User: On the bacterial reactive intermediate/imine deaminase, what kind of surface does this 75-residue minibinder cover? The two sequences are below.
Target: MVAGELVFTSGQIGIDPKTSEMVEGGFEAQAEQVLRNLAAVLEAAGSDMSQVLKTTVFLADMDDFNKMNEIYRRHFKEDPPARSTVQVARLPRNARIEIEAVALVRK
Starting binder: EIVLFFYNTDSGVSVALISRDPEKFREAYREVVEKLEKKAREKGLPLIATLFRRKGYYIAHFFLVPKDAKVVDQQ

A model of the two together, with the target as the first chain:
Amino acid sequence: MVAGELVFTSGQIGIDPKTSEMVEGGFEAQAEQVLRNLAAVLEAAGSDMSQVLKTTVFLADMDDFNKMNEIYRRHFKEDPPARSTVQVARLPRNARIEIEAVALVRK
Amino acid sequence: EIVLFFYNTDSGVSVALISRDPEKFREAYREVVEKLEKKAREKGLPLIATLFRRKGYYIAHFFLVPKDAKVVDQQ
């Protein structure tokens, strides 16, 4: 049937789940943490990064677009999800990047 | 079958429409677009739709773009 079950994540920002604080190290550190947080949420829901159908990437600053692409590609290799990138005026907790996803639950 | 998901965040309003059946997808797409275009007009916000196929599914993702936001890229 249609996969029966879909996973919709809330937007993930670069908060270290152990400390509940934004990671240090600027845009690149935040982007890496966002993608790790996304992977963890998907796994908890019975999904994973390979099952992602669509992402929406929110950036606070367009100057980070190229850095975002480089990091994003490392986490979504072959057959990447569809992606929309949007620059917004402000993100939660002054994050520089937020990613939300739609994915399939495995089997 | 048709799966419709409505997702409201601090960063905007997202709706996903997913089906393996192209005709049911097309019918649902028209209905969803009509409703979301009305909502977009009421709020004065642009509506963005991305259509794609992946893993045998037809997918539409709709996004009401918040004020002062700019779409940078879509792929």

Advisor: It covers a mostly greasy sheet surface with charged spots around it. The target's L6, F8, L53, V86, V102 and L104 lie on strands, M62 and F65 come from a helix, and E5, D79 and R90 sit in loops. K54, R83 and E100 add charge on the strands. Every structure and every verdict on binding here comes from computation, not from a laboratory measurement. The starting binder has no confidently modelled pose, so its own contacts can't be listed.

User: Then take K70E, on the binder's last strand. With no reliable contacts known for K70, how does the mutation change affinity for the target?

Advisor: Probably leaves it unchanged, so the parent keeps K70. In the model, E70 forms a backbone-to-backbone hydrogen bond with the target's Q87. That bond doesn't depend directly on the side chain, which may be why reversing the charge shows no predicted gain.

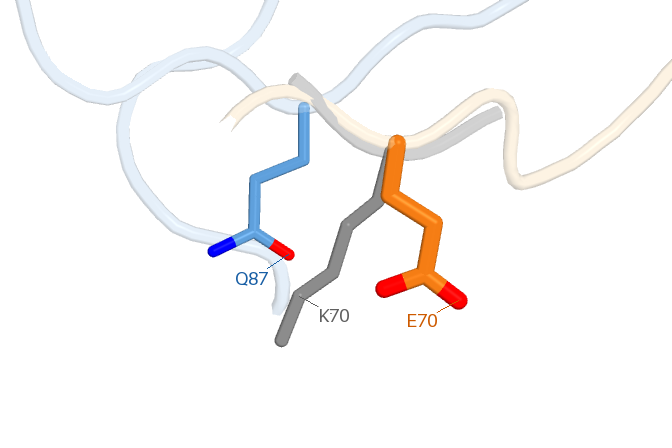
K70E, with the old side chain in gray, the new one in orange and the target's Q87 in blue. Dashes in these pictures mark polar contacts in a single prediction; the description keeps to bonds found in a majority of the models.

User: Next is a triple variant: V3Y and Y7S on the first strand, I18L on the second. The old contacts are again unknown. Does it outperform the parent at binding?

Advisor: Yes, it is predicted to outperform, and all three mutations carry forward. Y3 rests against the target's A3 and L6, S7 hydrogen-bonds to E100, and L18 sits against L6 and V102. Greasy side chains on greasy strands, with a small polar one at a glutamate, make chemical sense, but the three shares can't be separated.

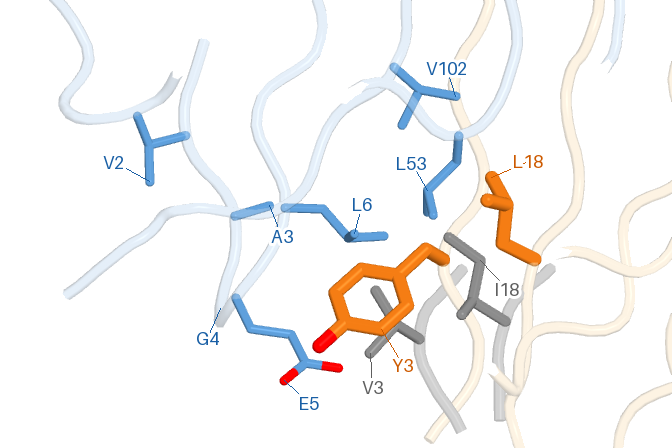
V3Y and I18L beside the target's V2, A3, G4, E5, L6, L53 and V102.

User: True or false: L18Y, F52V and F63I together would boost the binder's affinity. In the parent, L18 touches the target's L6 and V102, F52 on strand 3 covers K54 and A82, and F63 on strand 4 meets F58 and V86.

Advisor: False; predicted affinity goes down, and by a large margin. The parent stays. The variant loses its confident pose, so no new contacts can be read. Two aromatic rings shrink while a polar hydroxyl enters at 18, which probably weakens the greasy contact, though no single mutation can be blamed.

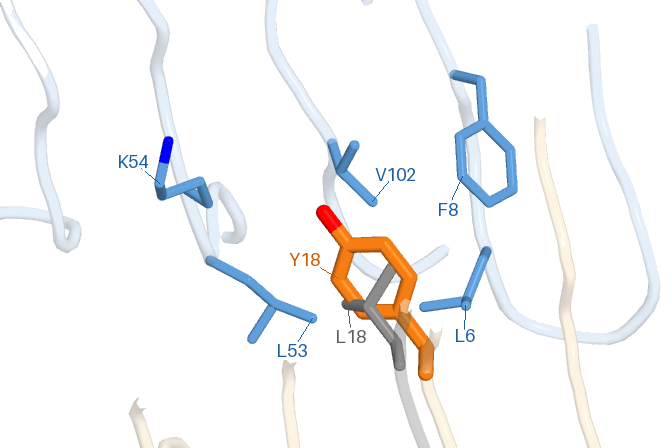
L18Y beside the target's L6, F8, L53, K54 and V102.

User: I'm unsure about a set of four: D10E, Y57F, V65L and Q75S. Loop residue D10 only grazes R90. Y57, on strand 4, hydrogen-bonds to E5 and lies against E5, L6, L53 and L104. V65 has no lasting contact, and Q75 brushes A82. Is the set favourable for binding?

Advisor: Yes, favourable by prediction, and all four join the parent. F57 keeps its four neighbours but gives up the hydrogen bond to E5. L65 now reaches V86, and S75 gains a backbone-to-backbone hydrogen bond with R83. E10 makes only light contact. Elsewhere, Y3 hydrogen-bonds to E5's backbone, H61 trades S84 for K54, and F63 loses F58. The longer leucine probably helps reach V86, but the credit is shared.

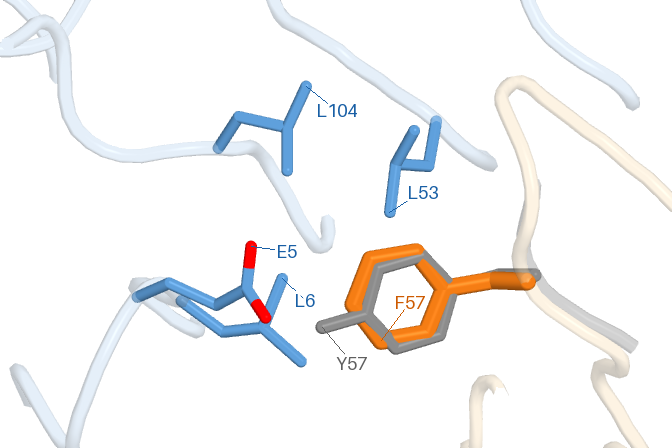
Y57F beside the target's E5, L6, L53 and L104.

User: True or false: relative to this parent, S75Q would favor binding. S75, near the C-terminus, has that backbone hydrogen bond with R83.

Advisor: False; binding would be unaffected, according to the prediction, so S75 stays. Q75 keeps the backbone bond and lays its longer side chain against R83. The added contact seems to bring little, perhaps because the backbone link was already there.

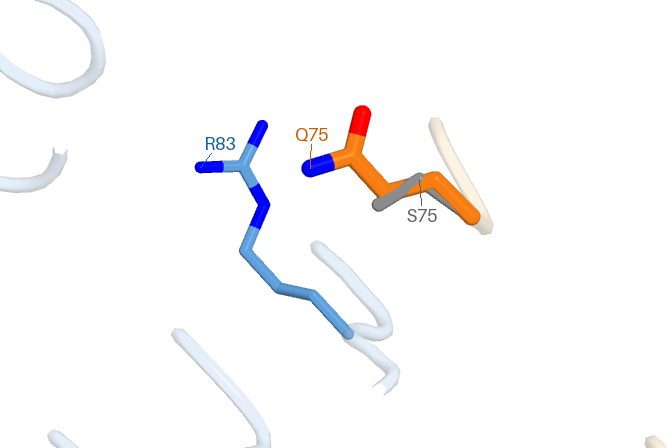
S75Q beside the target's R83.

User: How does combining T9P, L45Y and V72L change affinity? Loop residues T9 and L45 have no lasting contact. V72, on strand 5, touches M62 and T85 and shares a backbone hydrogen bond with T85.

Advisor: Probably raises it, and the parent takes on all three. P9 now meets F58, while Y45 still touches nothing lastingly. L72 keeps M62 and the backbone bond and reaches F65, plausibly because leucine is longer than valine. V71 gains V86 and Q74 gains hydrogen bonds with R83, while S11 loses F58 and E98, and L65 loses V86. The three effects remain mixed.

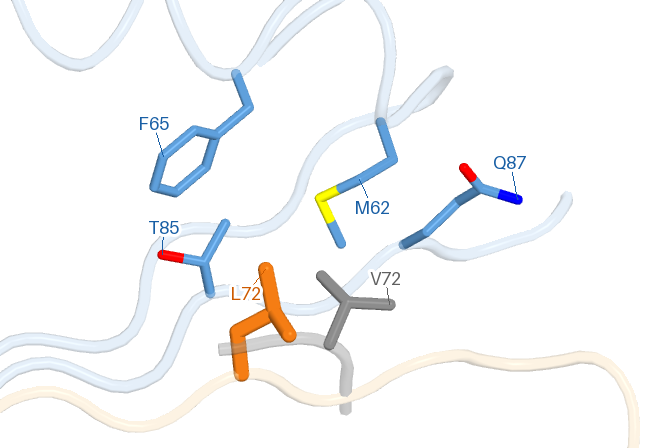
V72L beside the target's M62, F65, T85 and Q87.

User: Does the variant with S11G, R54V, F57W and S75N outperform the parent? S11 has no lasting contact, and S75 grazes A82. R54, on strand 3, pairs its charge with D79, hydrogen-bonds to the backbone of D79 and P80, and touches A82. F57 covers E5, L6, L53 and L104.

Advisor: No, they are predicted to perform alike, so none of the four is kept. W57 holds the same four neighbours, V54 turns to L53, N75 still grazes A82 and G11 touches nothing lastingly. E10 gains R90. The binder's K55 picks up a salt bridge with D79, which may partly make up for the charge lost at 54.

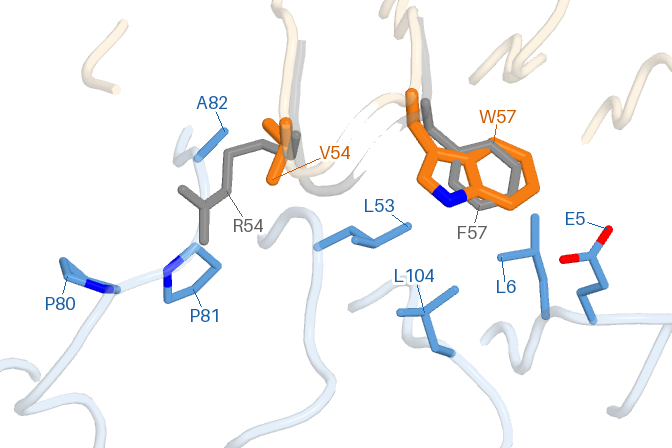
F57W and R54V beside the target's E5, L6, L53, P80, P81, A82 and L104.

User: True or false: K24E, A49V and Q74H together would boost affinity. K24 on the first helix and A49 on strand 3 have no lasting contact. Q74, on strand 5, bonds to R83 through both backbone and side chain and rests against it.

Advisor: False; affinity is predicted to go down, and the parent is unchanged. H74 keeps the backbone bond and the contact with R83 but loses the side-chain hydrogen bond. E24 and V49 still touch nothing lastingly, and F5 gains V102. These contacts don't show which mutation is costly.

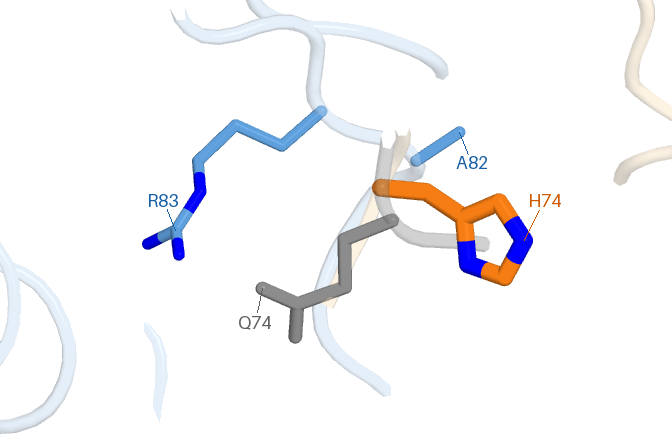
Q74H beside the target's A82 and R83.

User: Would F5L, R20N and V71L be a favourable set? F5, on strand 1, covers M1, L6 and F8. R20, in a loop, forms a salt bridge with E5. V71, on strand 5, sits against V86.

Advisor: No, unfavourable by prediction, and the parent keeps all three old residues. L5 holds only F8, N20 has a hydrogen bond to E5 but no charge to pair with it, and L71 merely skims S84, T85 and V86. Y3 gains F8, K55 gains L104 and L72 gains T85, while R54 loses A82, F57 loses E5 and L72 loses F65. A smaller side chain at 5 and a missing charge at 20 are likely contributors, not separable ones.

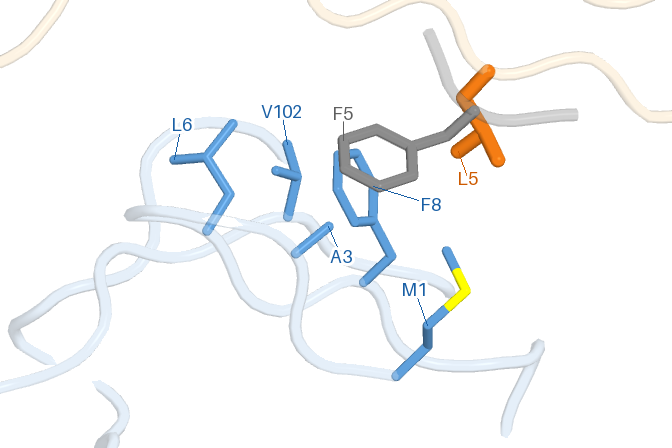
F5L beside the target's M1, A3, L6, F8 and V102.

User: True or false: relative to the parent, D68E alone would favor binding. D68 is a loop residue without lasting contact.

Advisor: False; the prediction is that binding would be unaffected, and D68 stays. E68 has no lasting contact either. F5 gains V102 and K55 a salt bridge with D79, while R54 loses A82. The charge is the same and the site lies off the interface, which fits a neutral result.

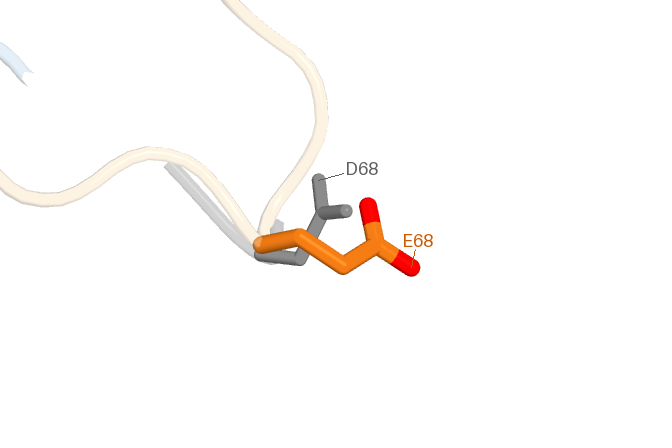
D68E, with no target residue close enough to be drawn.

User: How does Q74H change affinity on its own? Q74 still has its backbone and side-chain hydrogen bonds to R83.

Advisor: Probably leaves it unchanged, so Q74 remains. H74 gives up the side-chain bond, keeps the backbone one, and touches F65 as well as R83. The ring's new contact may offset the lost bond.

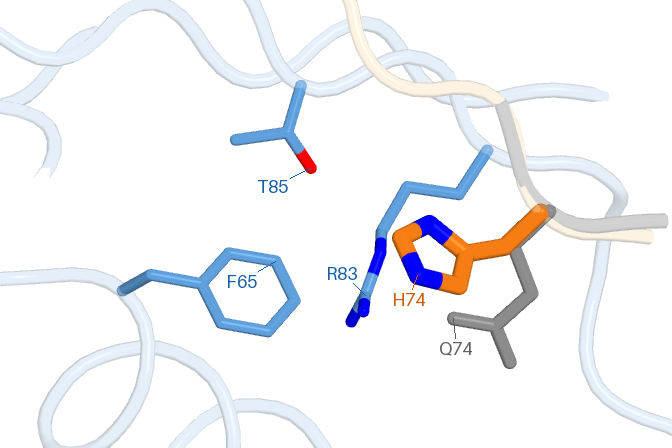
Q74H beside the target's F65, R83 and T85.

User: Does F52Y with K55H, K70V and Q74L outperform the parent? F52 covers K54 and A82. K55, a loop residue, hydrogen-bonds to S50's backbone and touches L53. K70 has a backbone hydrogen bond with Q87, and Q74 has its bonds to R83.

Advisor: No, it is predicted to underperform, and the parent keeps all four residues. Y52 holds its neighbours and adds a hydrogen bond to S84, and H55 swaps S50 for D79 while still touching L53. V70 and L74, however, only skim Q87 and R83, without their hydrogen bonds. R54 gains a bond to L53's backbone and contact with P81, while L72 loses M62. The lost bonds on strand 5 are a likely part of the cost.

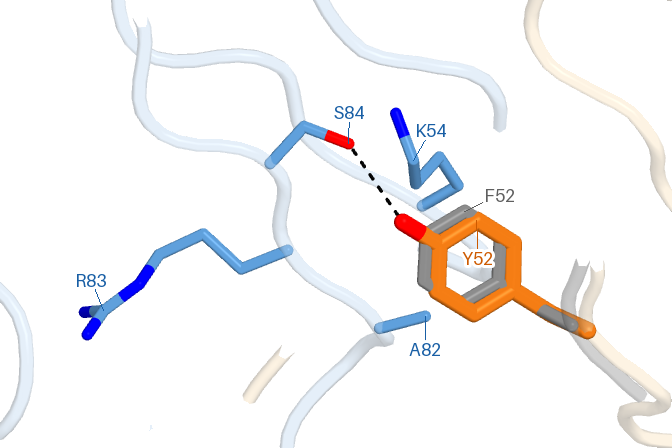
F52Y beside the target's K54, A82, R83 and S84.

User: True or false: L64V would boost affinity. L64 is on strand 4, with no lasting contact.

Advisor: True, affinity is predicted to go up, and V64 joins the parent. It touches the target no more than L64 did, so the contacts don't explain the gain.

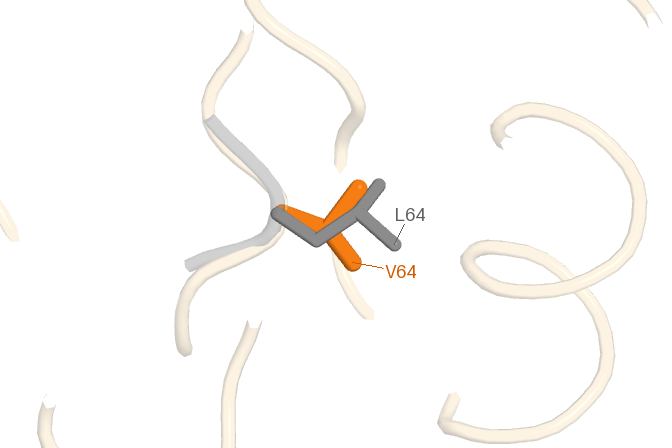
L64V, with no target residue close enough to be drawn.

User: Is K70E favourable in this newer parent? K70 has its backbone hydrogen bond with Q87 and also lies against that residue.

Advisor: No, unfavourable by prediction, so K70 stays. E70 keeps the backbone bond but moves its side chain from Q87 to M62. Exchanging one neighbour for another doesn't clearly explain the loss.

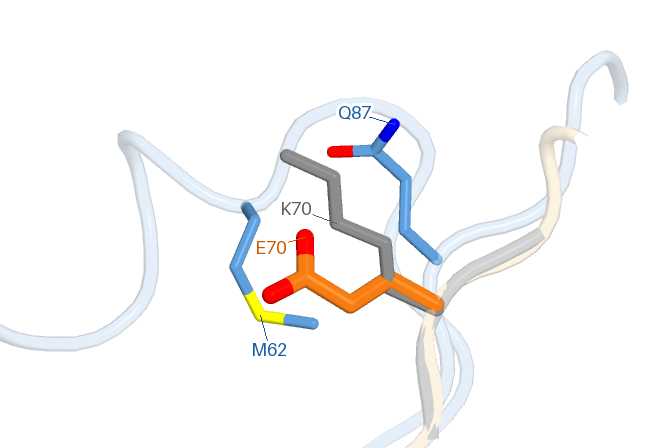
K70E beside the target's M62 and Q87.

User: True or false: relative to the parent, R54V, D68E and K70E together would favor binding. R54 has its salt bridge with D79 and hydrogen bonds to the backbone of D79 and P80. D68 grazes Q87, and K70 is as before.

Advisor: False; the set is predicted to disfavor binding, and the parent stands. V54 touches only L53, E68 loses its light contact, and E70 again shifts to M62 with its backbone bond intact. L18 gains F8, D73 gains a hydrogen bond to S84, and F5 loses L6. Valine can't pair with D79's charge, a probable part of the loss.

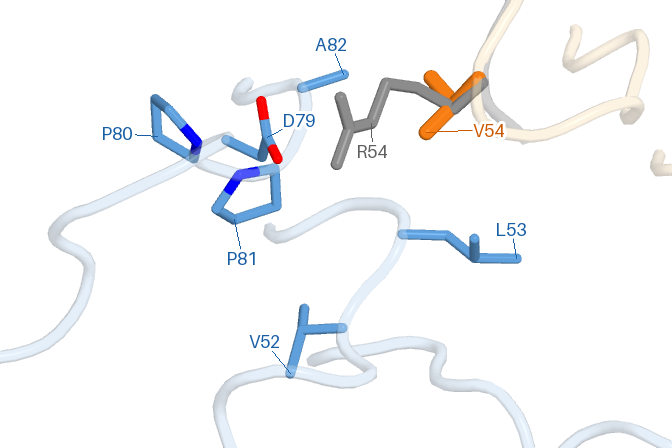
R54V beside the target's V52, L53, D79, P80, P81 and A82.

User: How does affinity change if R54V and D68E come with Q74H instead? Q74 bonds to R83 through backbone and side chain.

Advisor: Probably lowers it, so the parent is unchanged. V54 is again left with L53 alone, E68 still grazes Q87, and H74 keeps the backbone bond and rests against R83. Losing the charged contact with D79 is again a plausible cause, though not an isolated one.

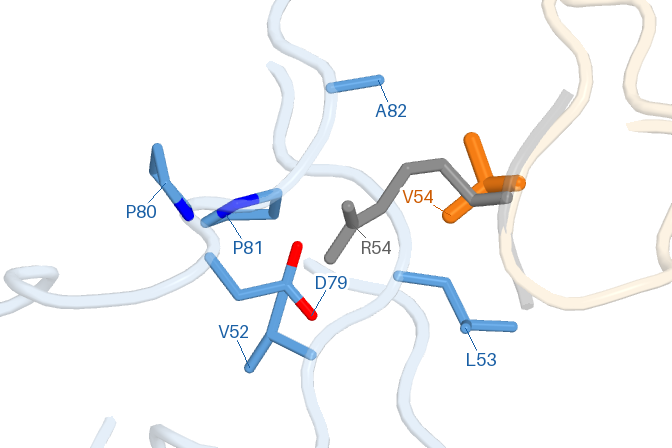
R54V, here combined with D68E and Q74H, beside the target's V52, L53, D79, P80, P81 and A82.

User: Does T50G with K70E and Q74H outperform the parent? T50, on strand 3, grazes S84, while K70 and Q74 have the contacts already described.

Advisor: Yes, it is predicted to outperform, and all three are carried forward. G50 touches nothing lastingly, E70 sits against M62 with its backbone bond to Q87, and H74 keeps only its backbone bond to R83. Elsewhere, R54 gains L53, K55 gains L104 and F63 gains F58. Those greasy contacts may help, but which mutation brings them is unknown. K70E alone was predicted to hurt, so its effect seems to depend on its companions.

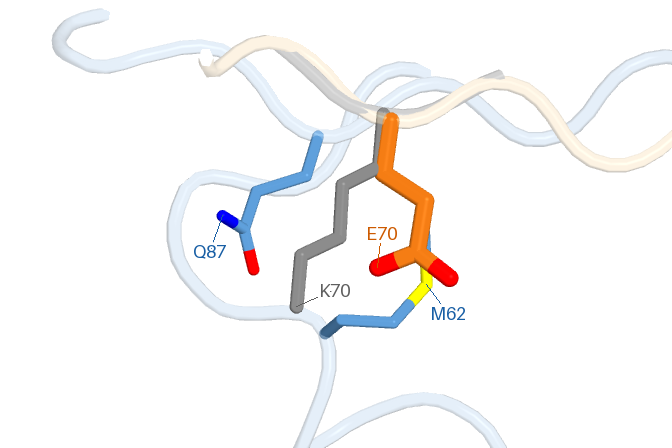
K70E, here combined with T50G and Q74H, beside the target's M62 and Q87.

User: Would I2V, R54V and D68E be favourable in this parent? I2 has no lasting contact and D68 grazes Q87. R54 now touches L53 besides its salt bridge and hydrogen bonds at D79 and P80.

Advisor: No, unfavourable by prediction, and the parent stays. V54 keeps L53 but loses the polar contacts, while V2 and E68 change little. K55 also loses L104 and F63 loses F58. The missing charge at 54 probably contributes.

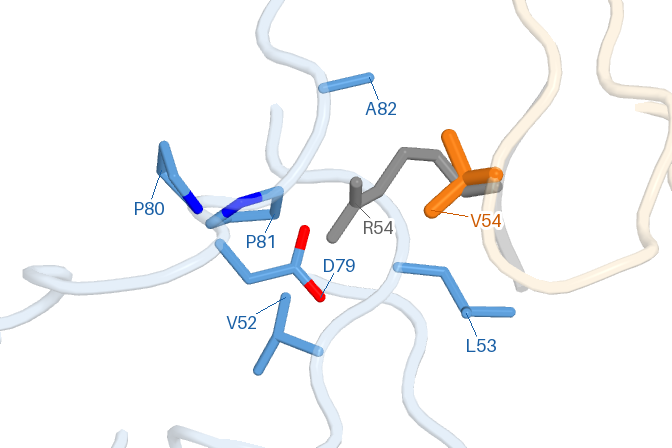
R54V, here combined with I2V and D68E, beside the target's V52, L53, D79, P80, P81 and A82.

User: Which design is the best overall, then?

Advisor: The parent from the T50G, K70E and Q74H variant. It is predicted to bind far better than the starting binder, with a confidently modelled interface.
Final binder: EIYLFFSNPESGVSVALLSRDPEKFREAYREVVEKLEKKAREKGYPLIAGLFRRKGFYIAHFFVLPKDAEVLDHS

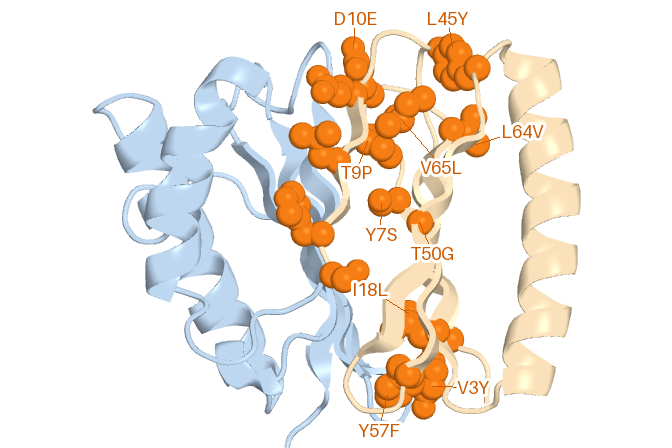
The whole final complex, with the target in pale blue, the binder in pale orange and the side chains that differ from the start as orange spheres.

User: What does this target want from a binder?

Advisor: The predictions favor a greasy core with charged and polar contacts around it. Y3, F5, L18 and F57 cover the target's L6 and its neighbours. Position 57 wants a large aromatic: W matched F when tried alongside other mutations. F63 and V71 meet V86, and L72 fills the space by M62 and F65. Shrinking F5, or putting a tyrosine at 18, appeared only in losing sets, so both are best avoided, with some doubt.

Around that core, opposite charges suit R20 at E5 and R54 at D79. R54V lost in three sets and broke even in one, where K55 reached D79; it was never tested alone. S7 offers a small polar partner to E100. F52 covers K54 and A82, and both replacements tried there came in losing sets.

Along strand 5, keep the backbone hydrogen bonds from 70, 72 and 74 to Q87, T85 and R83. Q or H can serve at 74, while V70 and L74 came with lost bonds and a poorer prediction. Glutamate at 70 depends on context. Finally, L64V is a reminder that a residue touching nothing on the target can still shift the prediction.